User: The target is the transcriptional regulatory protein OmpR from Terasakiella.

Target sequence: MPNDKKNKILILEDEEVARYLNENILASEGYETTATYNVENTKELLKDHVFDLLVLDLKLPDGCGLELISWVKDLHPNLPIIIVSVLHKPDDRAKGLNIGADDYLIKPFHPYELIHRVNNLLRHSQTRNTYMIDGHQIGQLVLNTGHRKLITAEGEEISLTRGEAILMERLSRSIGQDVSREILQEIVARNKDGHPRTVDVLVSRLRAKLKENDLNMIRISSVPEIGYRLDLH

Starting nanobody, numbered sequentially: EVQLQASGGGLVQPGGSLRLSCAASGIDLSDVDTSWYRQAPGKQREVVATIMDSGSIYYQDSVEGRFTISRDMAKNTVYLQMNSLKPEDTAVYFCNADNVNGTNPDYWGQGTQVTVSS

Modelled complex:
Amino acid sequence: MPNDKKNKILILEDEEVARYLNENILASEGYETTATYNVENTKELLKDHVFDLLVLDLKLPDGCGLELISWVKDLHPNLPIIIVSVLHKPDDRAKGLNIGADDYLIKPFHPYELIHRVNNLLRHSQTRNTYMIDGHQIGQLVLNTGHRKLITAEGEEISLTRGEAILMERLSRSIGQDVSREILQEIVARNKDGHPRTVDVLVSRLRAKLKENDLNMIRISSVPEIGYRLDLH
Amino acid sequence: EVQLQASGGGLVQPGGSLRLSCAASGIDLSDVDTSWYRQAPGKQREVVATIMDSGSIYYQDSVEGRFTISRDMAKNTVYLQMNSLKPEDTAVYFCNADNVNGTNPDYWGQGTQVTVSS
Repeated sequence: MPNDKKNKILILEDEEVARYLNENILASEGYETTATYNVENTKELLKDHVFDLLVLDLKLPDGCGLELISWVKDLHPNLPIIIVSVLHKPDDRAKGLNIGADDYLIKPFHPYELIHRVNNLLRHSQTRNTYMIDGHQIGQLVLNTGHRKLITAEGEEISLTRGEAILMERLSRSIGQDVSREILQEIVARNKDGHPRTVDVLVSRLRAKLKENDLNMIRISSVPEIGYRLDLH
Repeated sequence: EVQLQASGGGLVQPGGSLRLSCAASGIDLSDVDTSWYRQAPGKQREVVATIMDSGSIYYQDSVEGRFTISRDMAKNTVYLQMNSLKPEDTAVYFCNADNVNGTNPDYWGQGTQVTVSS
């Protein structure tokens, strides 16, 4: 099923045949899959890449799957996790769900059962997908650059001018890091629609727009002699 | 405790003038961005003018040329001189002080009513 963006699924399974099978099941549904086989490699992938769902086997060669779930939820609290395991006792299932897994699937299972559970978990997060096209997440806000909108967690839309959207997008790529005035001015100056405004004026307008809409969870800070920084509260 | 006291509002005829003042205590206005906002009944609060800590000034398009924002550092007070007032300028006006170099929250004064009516 082709589209411009595919949901990305990380599959943690140490057994090679099961890993290949699970990867192929989900790829046949049009998902982009990445397979991994141990705790250490999984942690590296999750630090460096963005995924939409984690499929996790509890039985792992270098650690405990339950401890990994806690670690993942600390790093990515909104990442859906489905456990796939031969462990079927009620206590084992309760432990996984209590630590933060979103679903539990007992081996052996029919391929359609895995597909159905993955579809359901991804559909639950779907409210944000409409706003994520061409967008960047900024804390609990979404910047949709193509439509020049900031979207709140509640779904409220705040319109930005073209220059404001460009500036916010660039700052959002480097949250918590200083961005020089010269870099910001160059990006804004590439806008050939009309007379370009200075970065300082655009920052002032963005700050005012945030205050007009009571968006206190983000802040554009001045960095003397350097430029600006986007900070989250 | 930071406090912003806005004053100078009132009733004025179209074409008249008013000067709003916002006196600050507990914060040094030379270190912050200072703005005037207004809110008409049933409308969203909107920025009118800002003087940045750098000294740069921004005005909303509808007031540029008619309003002037300024600071008096000796009195720790920001002013909004409003000339050629129009009925659409009728609103409650609020001052805001924002230490943009830090993570501290910004501060708001209480409003002062400006009414432009014949």

Model: All structures here are computed, so every effect on binding is a prediction, not a measurement.

User: True or false: the nanobody swaps D98→I, V100→T and N101→R change binding very little.

Model: False; predicted binding deteriorates. Neither this CDR3 variant nor the start docks convincingly, so contacts cannot explain why. The start remains the working design.

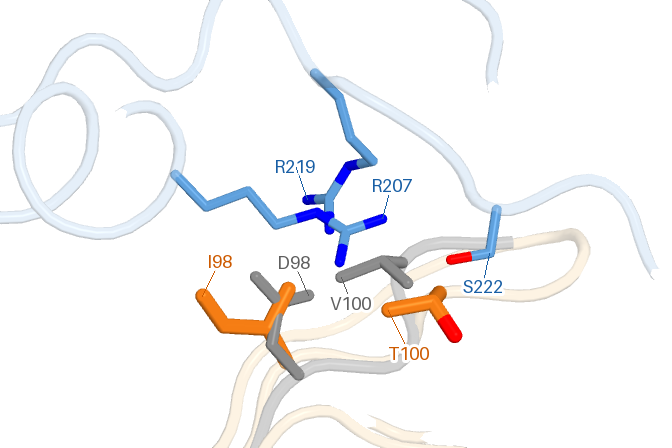
V100→T and D98→I near target R207, R219 and S222, with old side chains gray, new ones orange and target residues blue. Throughout, dashed lines are the polar contacts of just the one model drawn; the text counts only contacts that most of the models share.

User: Is complex formation favoured or disfavoured by S56→Y?

Model: Strongly favoured, in the prediction. A well-defined complex appears, with this CDR2 tyrosine against target R197 and V201. Its ring probably covers surface that serine cannot reach. This becomes the working design.

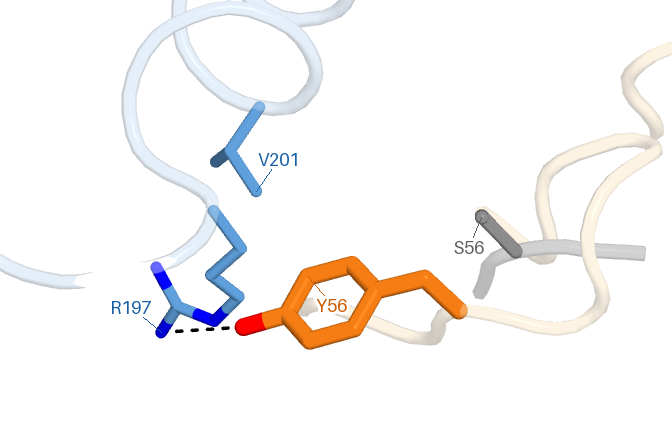
S56→Y with target R197 and V201.

User: Are Y58→L, N99→D and N101→R together harmful or helpful?

Model: Helpful, as modelled, and all are kept. In CDR2, leucine trades tyrosine's contacts with target S204 and R205 for one with V201. In CDR3, position 99 still hydrogen-bonds through its backbone to target R219, and 101 still touches P224. These contacts do not explain the gain.

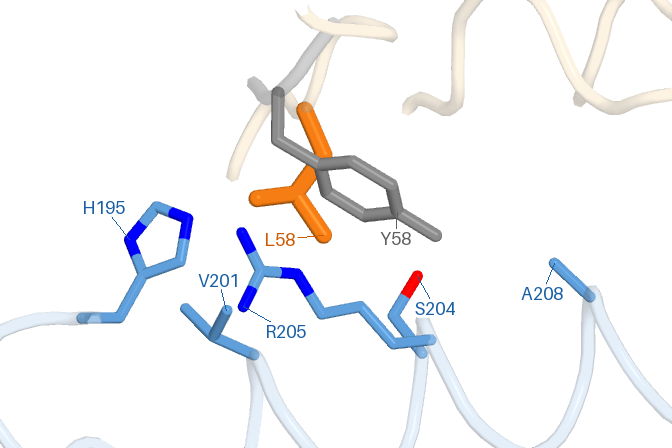
Y58→L with target V201, S204 and R205.

User: Quick question: does G102→S make it bind better?

Model: No, predicted binding is far worse. Glycine's backbone hydrogen-bonds to target R219, whereas the serine variant finds no reliable placement. Glycine's flexibility may suit this CDR3 loop, so it stays.

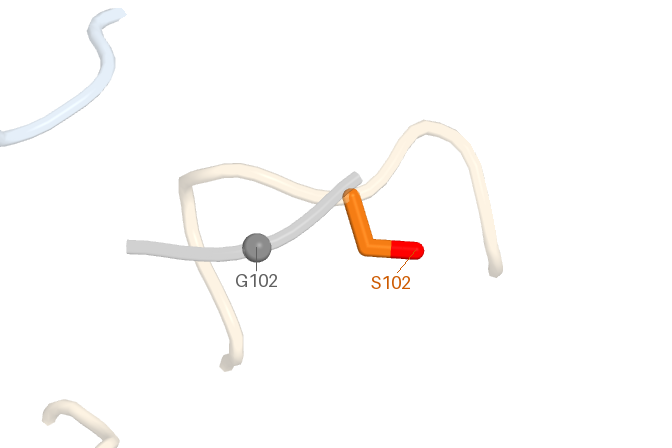
G102→S, with no target residue drawn.

User: Would a design with M52→L, L58→Y and G102→S outcompete the working design?

Model: No, it is expected to lose. In CDR2, L52 only grazes target D200 and S204, where methionine rests, while Y58 regains S204 and R205. S102 keeps the backbone bond to R219 here, so serine does not always prevent docking.

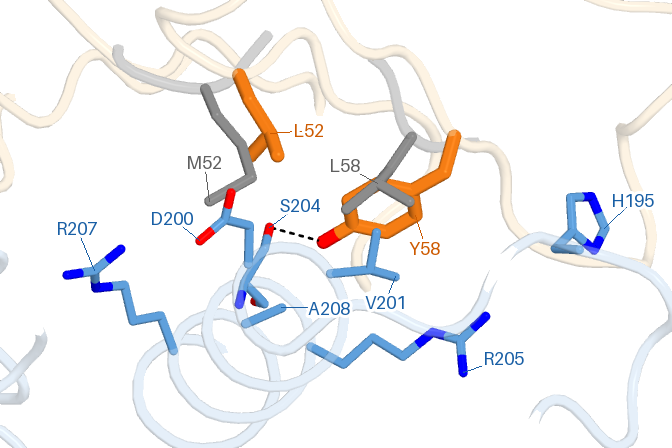
L58→Y and M52→L with target D200, S204 and R205.

User: True or false: M52→L, L58→F and D98→S barely change binding.

Model: False; computed binding falls sharply, with no dependable complex. Serine cannot replace D98's salt bridges to target K211 and R219. That is a plausible cause, but the swaps also disturb residues touching target D200, V201 and S204.

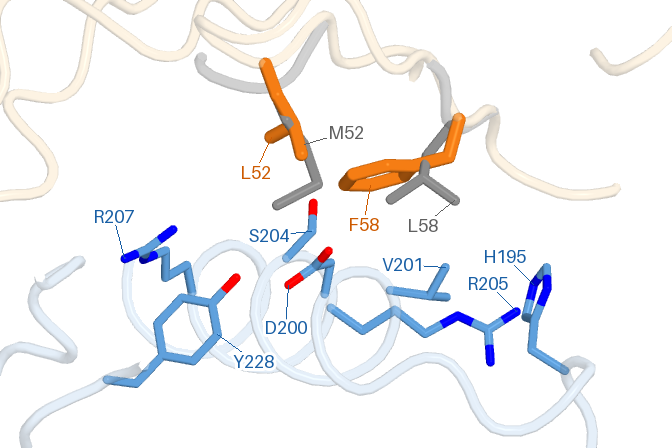
M52→L and L58→F with target D200, V201 and S204.

User: Do D33→E, L58→Y and D106→S favour or disfavour the complex?

Model: They are predicted to favour it, and all enter the working design. The longer E33 in CDR1 keeps the salt bridge to target R207 and adds a hydrogen bond to S204. Y58 hydrogen-bonds to S204's side chain and backbone and lies against R205, while binder M52 gains V201. Together, these may outweigh position 106 losing its salt bridge to K211.

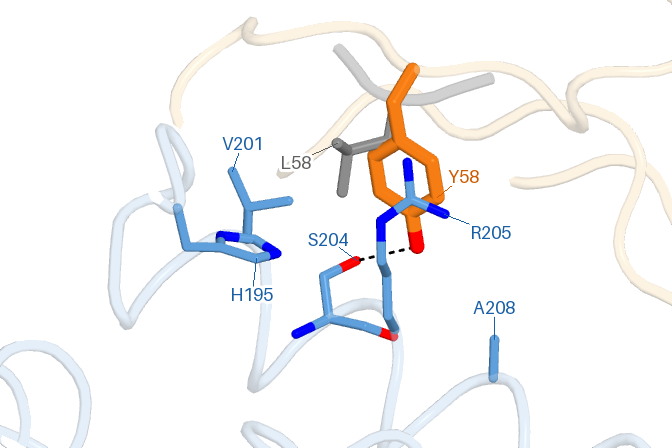
L58→Y with target V201, S204 and R205.

User: Are Y56→F, V100→M and S106→F harmful or helpful?

Model: Very harmful, the prediction says. F56 adds target D200, and F106 meets K211 and N216. But M100 loses valine's packing and backbone pairing with target S222, and binder E33 and R45 lose hydrogen bonds to S204 and K211, respectively. Despite some new contacts elsewhere, the extra bulk may unsettle the fit.

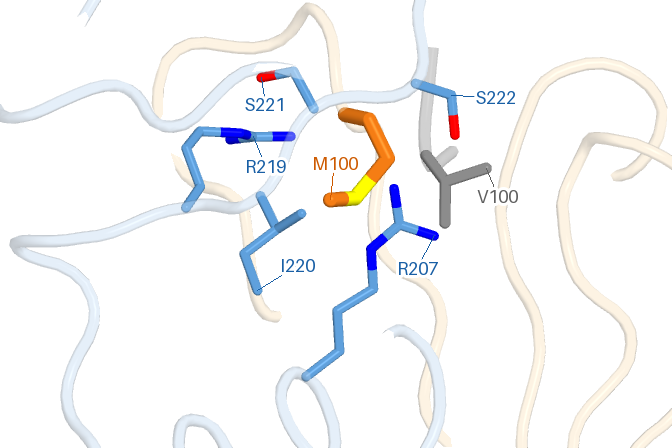
V100→M with target R207 and S222.

User: Do Y59→D, D98→S and R101→Y improve binding?

Model: No, modelled binding is much weaker, and docking becomes uncertain. Y59 has no lasting target contact to lose, whereas R101 touches P224 and D98 pairs with K211 and R219. Losing that acid is again a suspect, though not isolated.

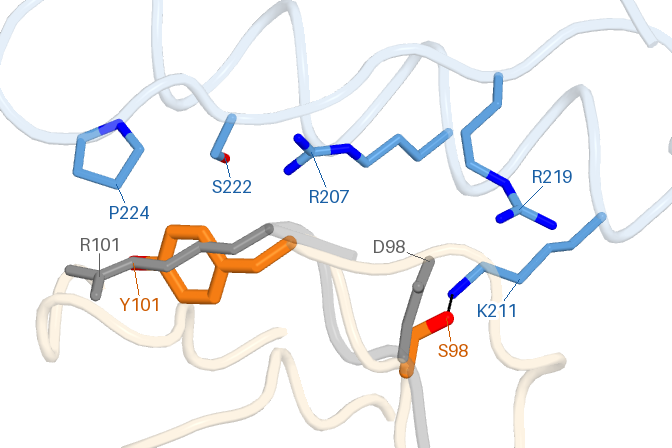
D98→S and R101→Y with target K211, R219 and P224.

User: Would Y56→R, V100→T and N104→P beat the working design?

Model: No, that design is expected to lose badly. T100 keeps the backbone pairing with target S222 and adds a hydrogen bond, and P104 retains the backbone bond to R219. However, R56 leaves V201 for T198, and binder Y58 loses S204, suggesting that CDR2 slips.

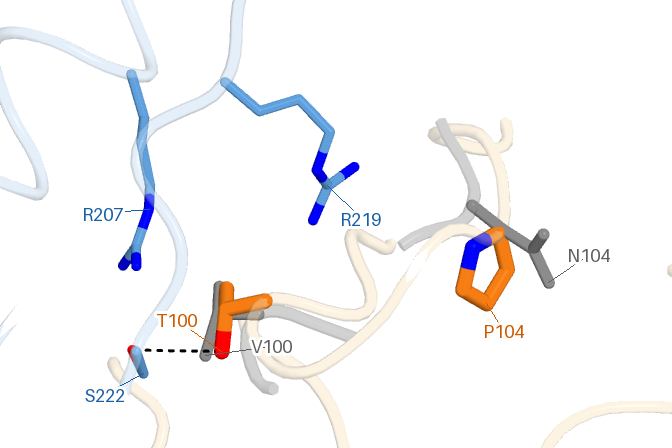
V100→T and N104→P with target R207, R219 and S222.

User: True or false: E33→Y, V100→L and S106→R make little difference.

Model: False; predicted binding drops steeply, with no settled arrangement. Tyrosine cannot form E33's salt bridge to target R207, leucine enlarges the residue beside S222, and arginine brings positive charge near K211 and R219. Any could contribute.

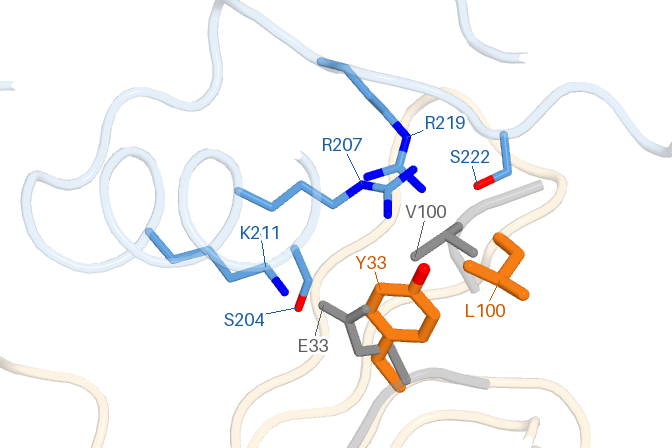
V100→L and E33→Y with target S204, R207 and S222.

User: Is the complex favoured or disfavoured by M52→G, Y56→F and G102→A?

Model: Disfavoured, as computed. Glycine gives up methionine's packing on target D200, V201 and S204, although F56 spreads over those residues. A102 keeps the backbone bond to R219. Binder Y58 loses a hydrogen bond to S204, and new contacts from binder E33 and Q44 apparently do not compensate.

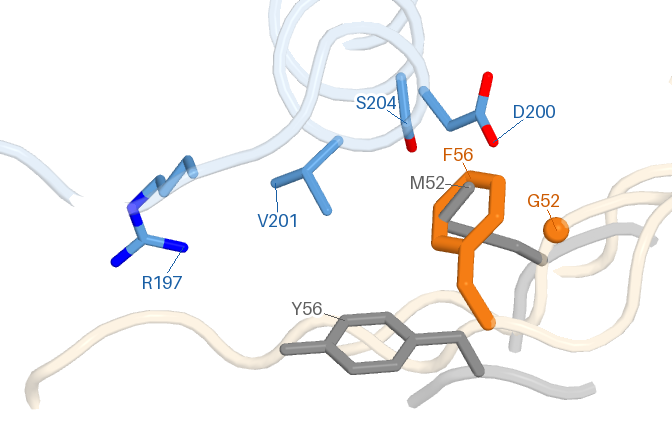
Y56→F and M52→G with target D200, V201 and S204.

User: Do T50→D, T103→I and S106→K harm or help?

Model: They do considerable predicted harm, leaving no credible docking. The old residues only brush the target, so lost contacts explain little. K106 might be repelled by nearby target K211 and R219.

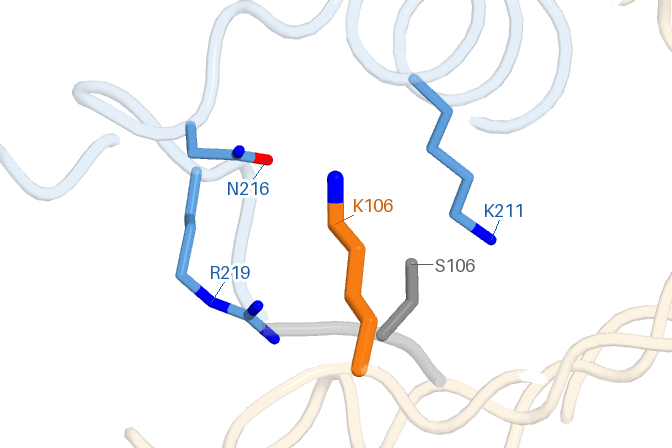
S106→K with target K211, N216 and R219.

User: Does V100→E give better binding?

Model: No, it is predicted to bind worse. Glutamate keeps the backbone pairing with target S222 and forms a salt bridge to R207. But it loses valine's packing against S222, and binder E33 loses its own bridge to R207. The acids seem to compete for the same arginine.

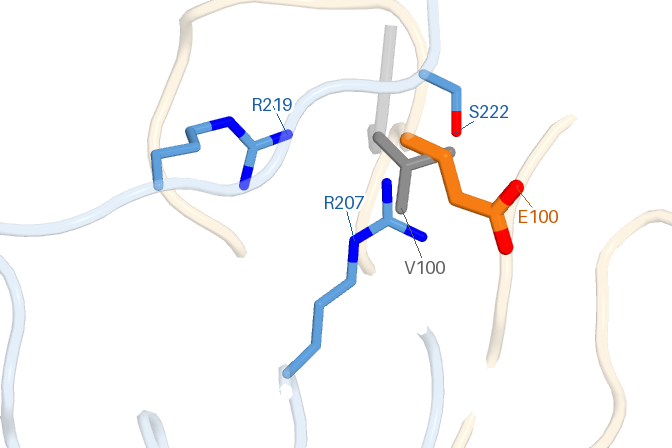
V100→E with target R207, R219 and S222.

User: Would M52→S, D98→N and N104→Q outcompete the working design?

Model: No, the prediction puts it far behind, without a trustworthy complex. Asparagine resembles D98 in shape but lacks the charge for target K211 and R219, and serine removes most of M52's packing surface. The effect of Q104, at a backbone contact with R219, cannot be separated out.

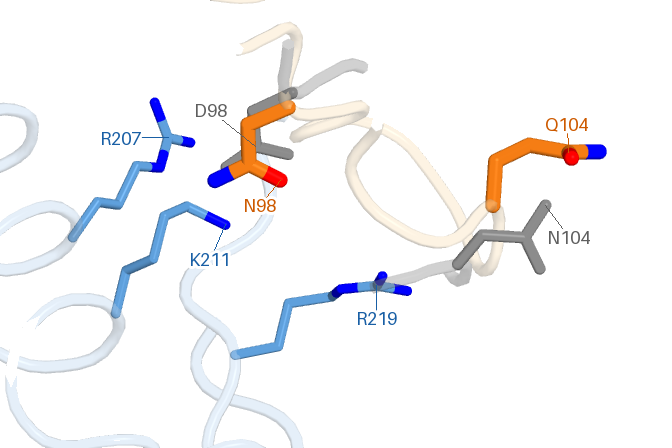
D98→N and N104→Q with target R207, K211 and R219.

User: True or false: E33→H changes binding very little.

Model: False; predicted binding deteriorates greatly, and this swap alone leaves the docking unresolved. Glutamate bonds to target S204 and R207, and a mostly neutral histidine is probably a poor partner for that arginine.

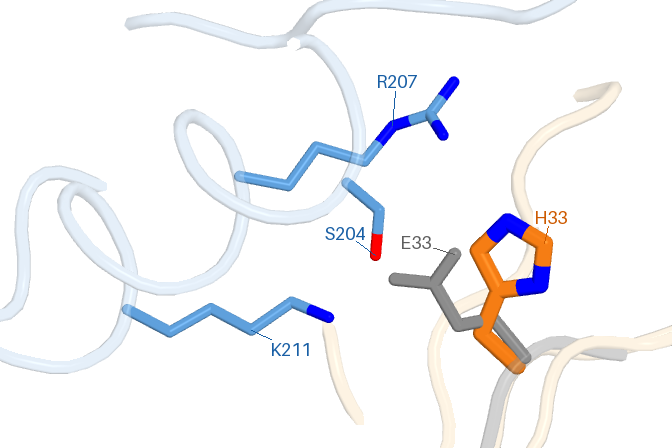
E33→H with target S204, R207 and K211.

User: Which design is best overall, and what does this target want?

Model: The best carries D33→E, S56→Y, N99→D, N101→R and D106→S, and is predicted to bind far better than the start.

Its sequence: EVQLQASGGGLVQPGGSLRLSCAASGIDLSDVETSWYRQAPGKQREVVATIMDSGYIYYQDSVEGRFTISRDMAKNTVYLQMNSLKPEDTAVYFCNADDVRGTNPSYWGQGTQVTVSS

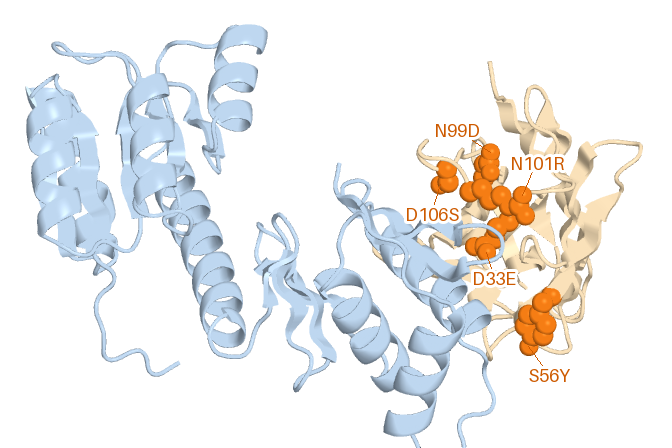
The whole final complex, target pale blue and binder pale orange, with side chains that differ from the start as orange spheres.

The predictions favour acids facing the target's basic residues: binder E33 for R207, and D98 for K211 and R219, though D98 is never swapped alone. Along the target helix from D200 to R205, they favour large CDR2 side chains: M52 and Y56 for packing, and Y58 for hydrogen bonds to S204. Only Y56 earns a gain by itself.

In CDR3, they favour compact V100 against target S222 and G102 beside R219, with the binder's backbone hydrogen-bonding to both. Framework residues Y37, Q44, R45, V47 and W108 complete the modelled interface around target A208 to D214, but are untested.

They argue against removing the acid at 33 or adding a rival acid at 100. With less certainty, because these swaps come in groups, they also argue against neutralising 98, shrinking 52, enlarging 100 or placing positive charge at 56 or 106.